# Mutations in a minibinder against a Chloroflexota response regulator

Target, a response regulator from Chloroflexota (possibly one domain of it): MAKILLVEDDALIRDLIAYRLQNHHFDVVAASDGKEGVLLAKSENPDLILMDMRMPIMDGWEATEQIKTWPPTATIPIIALTAQSAAIVGQREMSVSYDGYAQKPVEFKRLLTQIESLIQQRIVA

Starting binder, 67 residues: SPYPPLNPEQEKEMEKVEAIGAEYTREMNKVRDDDSREGRRKQKEIFKKYVKILKKNPLMPEVLADL

A model of the two together, with the target as the first chain:
Amino acid sequence: MAKILLVEDDALIRDLIAYRLQNHHFDVVAASDGKEGVLLAKSENPDLILMDMRMPIMDGWEATEQIKTWPPTATIPIIALTAQSAAIVGQREMSVSYDGYAQKPVEFKRLLTQIESLIQQRIVA
Amino acid sequence: SPYPPLNPEQEKEMEKVEAIGAEYTREMNKVRDDDSREGRRKQKEIFKKYVKILKKNPLMPEVLADL
Repeated sequence: MAKILLVEDDALIRDLIAYRLQNHHFDVVAASDGKEGVLLAKSENPDLILMDMRMPIMDGWEATEQIKTWPPTATIPIIALTAQSAAIVGQREMSVSYDGYAQKPVEFKRLLTQIESLIQQRIVA
Repeated sequence: SPYPPLNPEQEKEMEKVEAIGAEYTREMNKVRDDDSREGRRKQKEIFKKYVKILKKNPLMPEVLADL
């Protein structure tokens, strides 16, 4: 059972996405901010991270940088959750190493397809 | 932030989502640590209540399409 770390500061959105993923047979670990997200990435060793990019305390770029620069967690795929369009995020993403993105409001079927693809790519590697 | 700002309509809708989330957090915090059968039942009821409220927000229809 693949383990997903969900980093999202809004408790309702966090619980909603976690509920949907659990119904699709994922093990979900949830964090309420980027600092907790970094700690849980290290301690839980998830197969994939869903990272909300705008959060208080530590935003998703800061969290992604810490995860991607620490060798034991550097290879965990990270999908950015963002309110901005793909074109705008793509221009900015060159400075941050994330592996995918999903524009809010999130279409769950497309998110699920991307999750499965990135996890599968990691297994083959 | 390197991202372009939200337009005024998006900001208004995000404020509504944040307000709904704040209400949910306040209600859920009263029962989140109650792992009894009744506590878990109350948690489910609060979740369902706020999912229904959130479905009315135009930014969230696709997230909620199958619920």

The site comprises helical target residues, including A11, L12, D15, L16, Y19 and R20, and loop residues such as Q84, P105 and V106. The binder initially meets it with three helices and adjoining loops. All structures and binding outcomes here are computed rather than measured.

## 1. Y3H and Y50F

Relative to the running best, initially the starting binder, Y3H with Y50F is predicted to bind about the same. Binder loop residue 3 trades a glancing contact with target Q84 for equally faint ones with S85 and Q103. In helix 2, F50 rests against target L12 as tyrosine does, suggesting that the hydroxyl is dispensable. Neither mutation is kept.

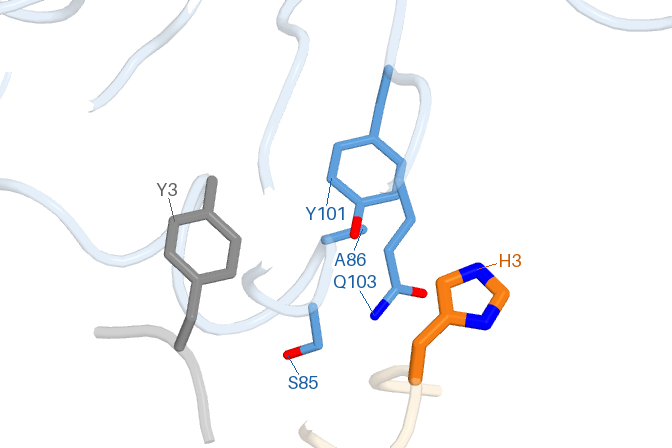
Y3H near target S85, A86, Y101 and Q103, with the old binder overlaid on the new pose (old side chain gray, new orange, target residues blue). The close-ups each come from a single predicted structure, whose polar contacts are dashed; the text goes by what most predictions agree on, which may be fewer bonds.

## 2. P4M and L54F

Per the model, P4M with L54F probably lowers affinity. In the running best, the backbone of loop residue P4 hydrogen-bonds to target Q84, and L54 in helix 2 lies against target L12. The mutant cannot be placed reliably, so greater loop flexibility and crowding by phenylalanine are only possible explanations. Both mutations are discarded.

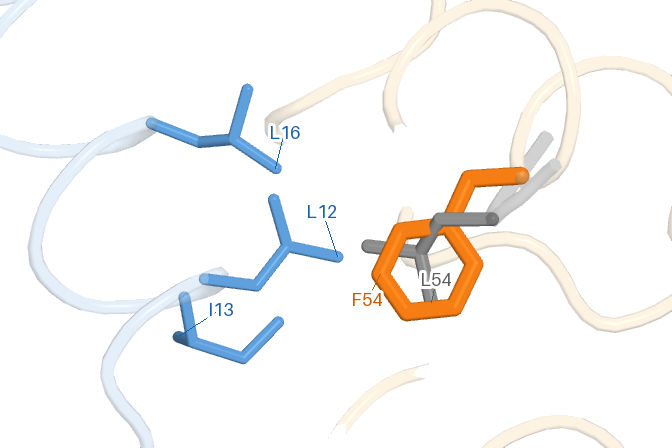
L54F beside target L12, I13 and L16.

## 3. Y24W

The predicted effect of Y24W on binding is a reduction. Y24, in helix 1, contacts target A11, L12 and D15 and hydrogen-bonds to D15. Tryptophan is larger and lacks the hydroxyl, so it may fit this spot poorly, although the mutant gives no dependable pose to confirm that. Tyrosine stays.

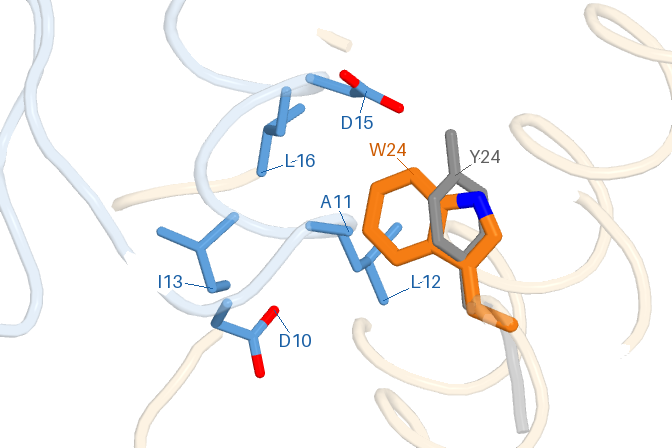
Y24W near target A11, L12 and D15, with the mutant overlaid on the earlier pose.

## 4. Y50H and V63S

According to the structural model, Y50H with V63S leaves binding essentially unaffected. H50 still touches target L12. In helix 3, S63 gives up valine's nonpolar contacts with target L16, P105 and V106, retains the backbone hydrogen bond to R20, and adds hydrogen bonds to E107 and the F108 backbone.

Binder P61 also reaches target P105, and binder E62 no longer sits near the like-charged target E107. These gains may offset the lost packing. The pair is not adopted.

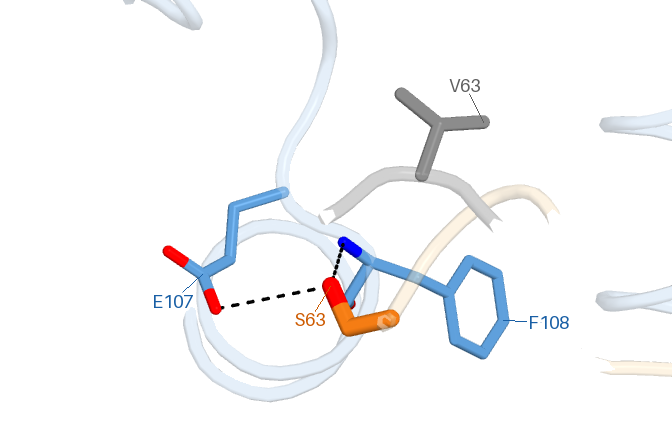
V63S near target E107 and F108, with the old binder overlaid on the new pose.

## 5. L54N and E62L

In the L54N/E62L mutant, the modelled interaction is weakened. E62L removes a helix 3 charge close to target E107, while L54N puts a polar amide where leucine meets target L12. Losing that hydrophobic contact is a plausible cost, but no reliable pose emerges and the two effects cannot be separated. Neither is retained.

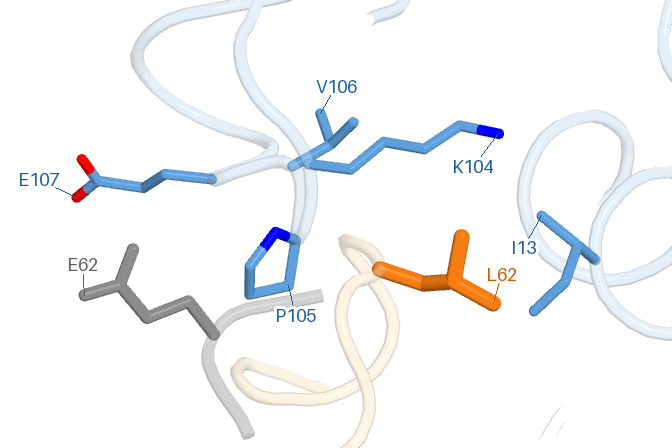
E62L near target K104, P105, V106 and E107, with the mutant overlaid on the earlier pose.

## 6. L6F

L6F is predicted to be neutral for binding. Binder loop residue L6 only grazes target A83, and phenylalanine finds no lasting partner. The close approach of binder E62 to target E107 also disappears, without evident benefit. The running best is unchanged.

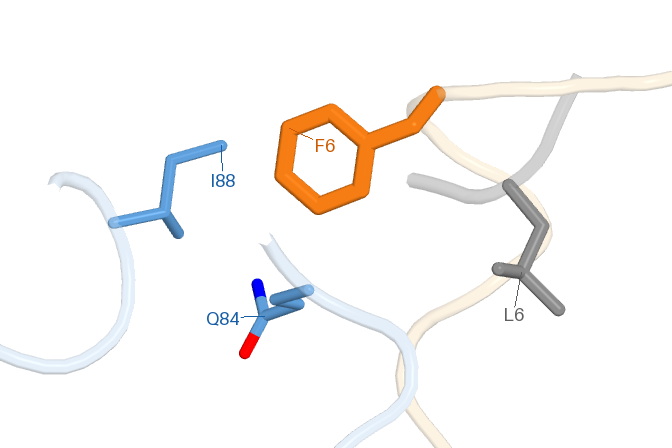
L6F near target Q84 and I88, with the old binder overlaid on the new pose.

## 7. G21Q and P61A

Relative to the running best, G21Q with P61A is predicted to bind far better. G21, in helix 1, has no side chain and only brushes target D10 and L12. Glutamine fills the gap, contacting D10, L12 and I13 and hydrogen-bonding to D10. Binder residue 61, in helix 3, has no persistent target contact before or after.

The pose shifts, separating binder E62 from target E107 and binder V63 from target V106. The contacts point to Q21, but both mutations could also affect helix stability, and neither is tested alone. This mutant becomes the running best.

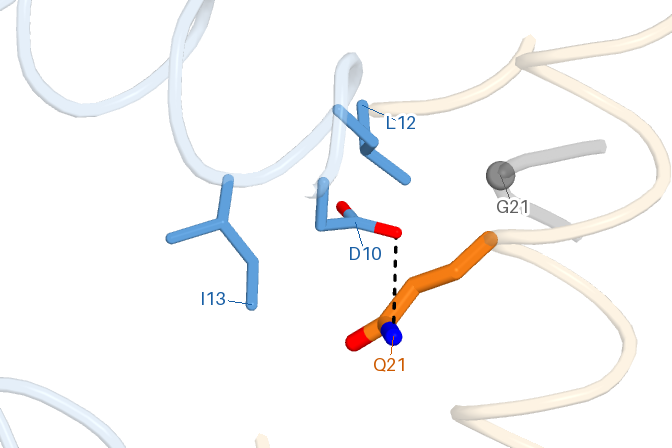
G21Q beside target D10, L12 and I13.

## 8. E13D

Per the model, E13D probably does not alter affinity. Binder residue 13, in helix 1, keeps its charge and makes no sustained target contact at either length. The mutation is not kept.

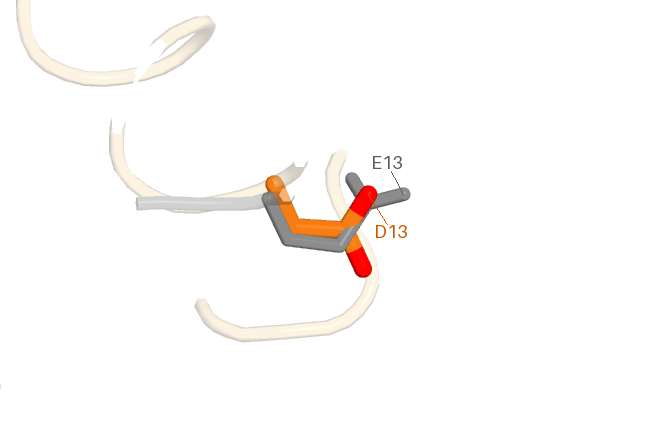
E13D, with no target residue close enough to draw.

## 9. Y3N and R32V

The predicted effect of Y3N with R32V is roughly neutral. Binder N3 touches target Q103, whereas Y3 has no regular partner in the running best. Valine at loop position 32 removes both a salt bridge to target D15 and a like-charge approach to target R14, which may roughly cancel. Both mutations are set aside.

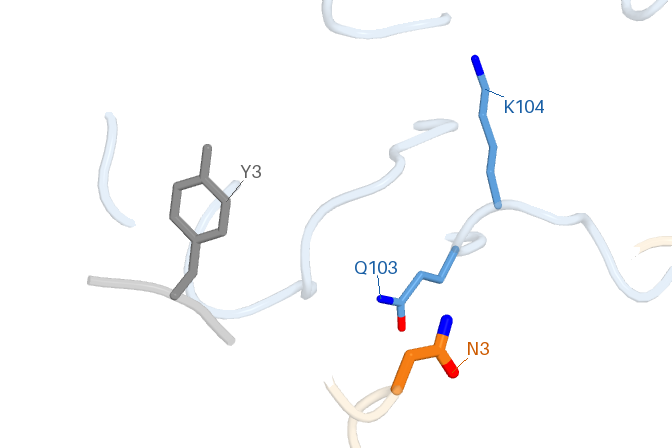
Y3N near target Q103 and K104, with the old binder overlaid on the new pose.

## 10. V63A

According to the structural model, V63A leaves binding about the same. Alanine preserves the hydrogen bond to target R20, which uses the binder's backbone, and touches target P105. Elsewhere, binder Q21 loses contact with target I13. A small side chain seems sufficient at position 63, but V63 stays.

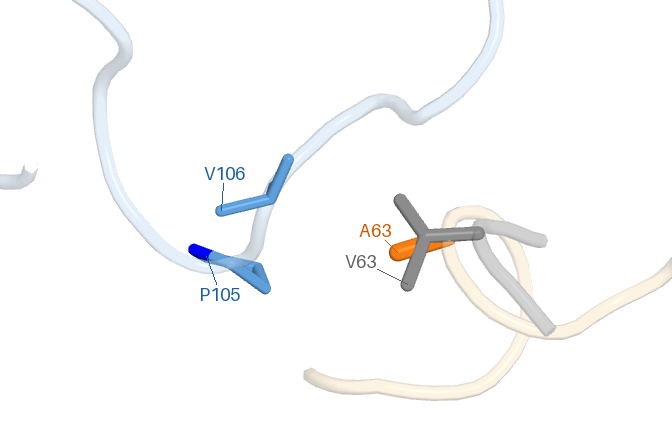
V63A beside target P105 and V106.

## 11. R32G and L67I

In the R32G/L67I mutant, the predicted interaction is preserved. Like valine, G32 gives up the attraction to target D15 along with the repulsion from R14. At the binder's C terminus, I67 retains leucine's contact with target R20 but not Y19, suggesting that the latter matters little. Neither mutation is carried forward.

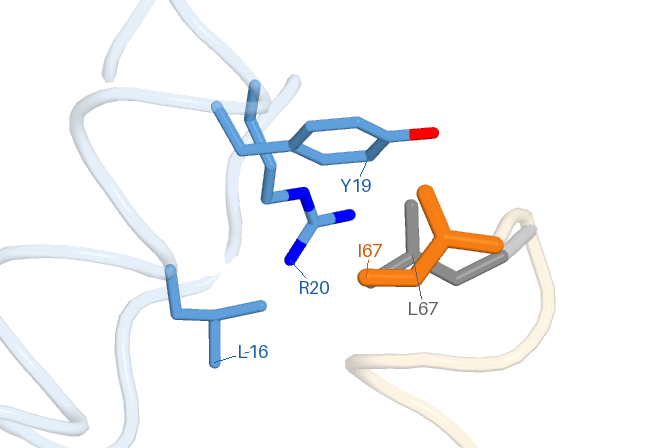
L67I beside target L16, Y19 and R20.

## 12. M60Y

M60Y is predicted to be stabilizing for binding. M60, in helix 3, touches target P105, whereas tyrosine spans both P105 and I13. Its broad ring probably covers these nonpolar residues more fully.

Binder V63 regains target V106, while binder Q21 loses target I13 and binder L67 loses target Y19. This mutant becomes the running best.

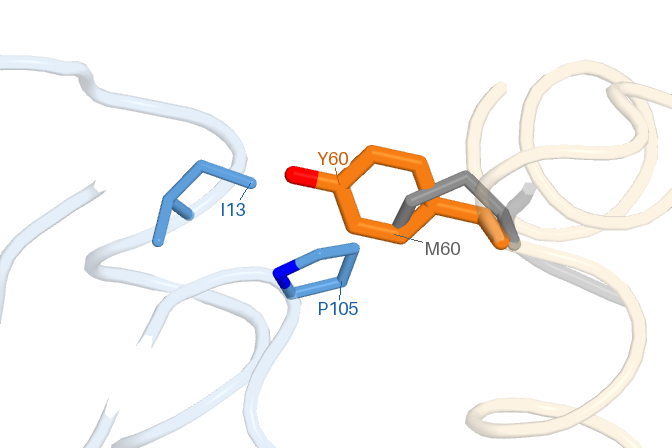
M60Y beside target I13 and P105.

## 13. N29R and V63A

Relative to the running best, N29R with V63A is expected to bind about equally well. Binder residue 29, in helix 1, does not engage the target in either form. A63 loses valine's contacts with target V106 and E107 but retains P105 and the backbone hydrogen bond to R20, again suggesting little need for bulk. The pair is dropped.

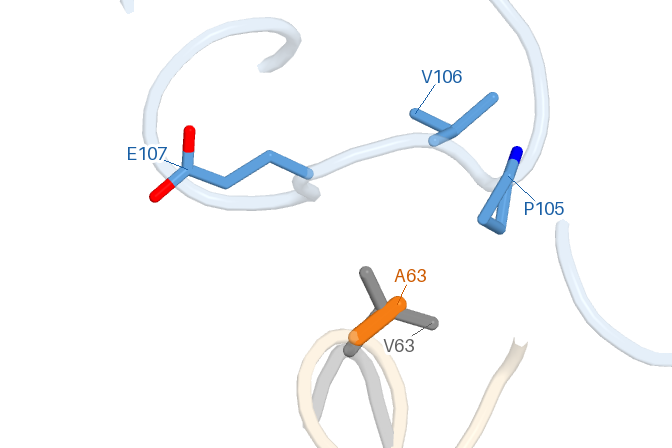
V63A beside target P105, V106 and E107.

## 14. S1N and Q21V

Per the model, S1N with Q21V probably lowers affinity. The binder adopts a different pose, in which V21 meets target L16 in place of glutamine's partner D10. At the previously unengaged N terminus, N1 hydrogen-bonds to target H25. A short, nonpolar valine may suit the acidic D10 poorly, although S1N could also contribute. Both are discarded.

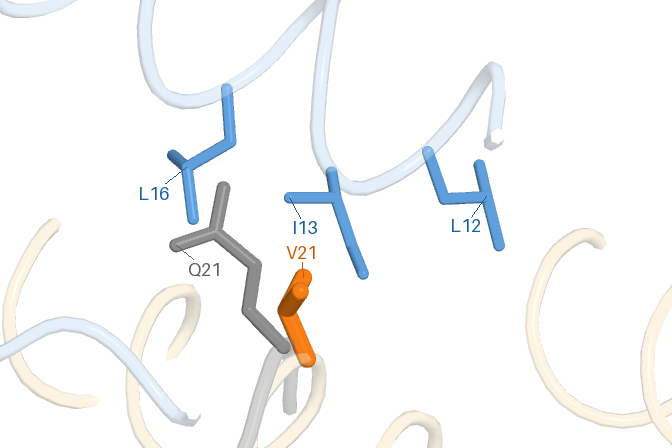
Q21V near target L12, I13 and L16, with the old binder overlaid on the new pose.

## 15. L54I and V63I

The predicted effect of L54I with V63I is a large reduction in binding. I54 still touches target L12, but the pose shifts. I63 retains the backbone hydrogen bond to target R20 while exchanging P105, V106 and E107 for L16. Extra bulk at binder position 63 or altered branching at 54 may disturb the fit. Neither mutation is kept.

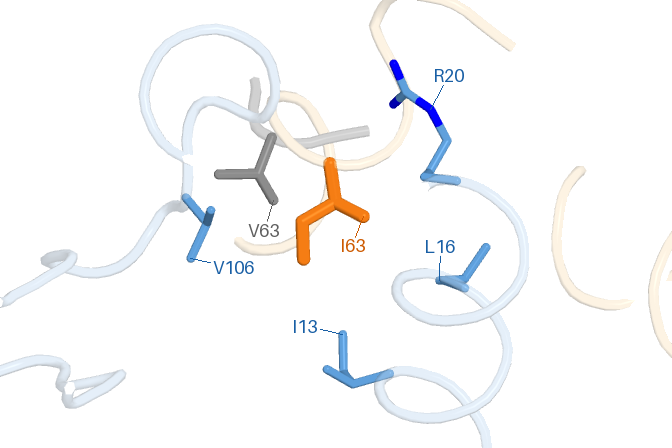
V63I near target I13, L16, R20 and V106, with the old binder overlaid on the new pose.

## 16. N29R and Y50H

According to the structural model, N29R with Y50H leaves binding largely unaffected. Binder R29 again finds no steady partner, and H50 maintains the contact with target L12, which appears to accept several kinds of ring. Binder Y3 gains a contact with target A83. The running best stands.

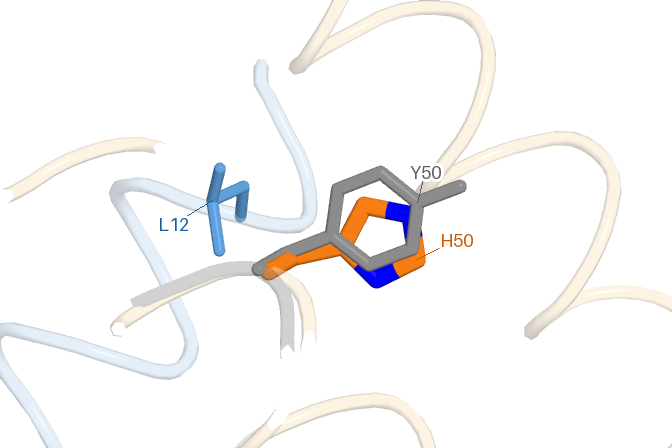
Y50H beside target L12.

## The best design and what the target favors

The overall best carries G21Q, P61A and M60Y. It has a confidently modelled interface and is predicted to bind far better than the start.

Final binder: SPYPPLNPEQEKEMEKVEAIQAEYTREMNKVRDDDSREGRRKQKEIFKKYVKILKKNPLYAEVLADL

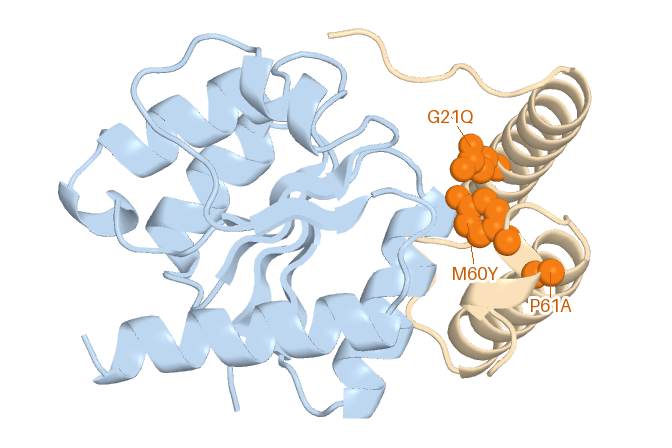
The final complex, with the target pale blue, the binder pale orange and side chains that differ from the start as orange spheres.

The predictions favor covering the target's nonpolar residues while giving its acidic ones polar partners. Binder Y60 spans target I13 and P105, and binder Y24 combines packing on A11 and L12 with a hydrogen bond to D15. Glutamine at binder position 21 appears to suit target D10. Binder F47 (on target D15, L16 and Y19), L64 (on L16) and D66 (a salt bridge to R20) also line the interface, but are untested.

Against target L12, the predictions favor keeping leucine at binder position 54 and tolerate tyrosine, phenylalanine or histidine at 50. Position 63, whose backbone bonds to target R20, accepts valine, alanine or serine. The binder substitutions tried at 3, 6, 13, 29, 32 and 67 make little predicted difference.

The clearest mutation to avoid is Y24W. Valine at 21, isoleucine at 63 and replacements of L54 are also suspect, although each is seen only alongside another mutation.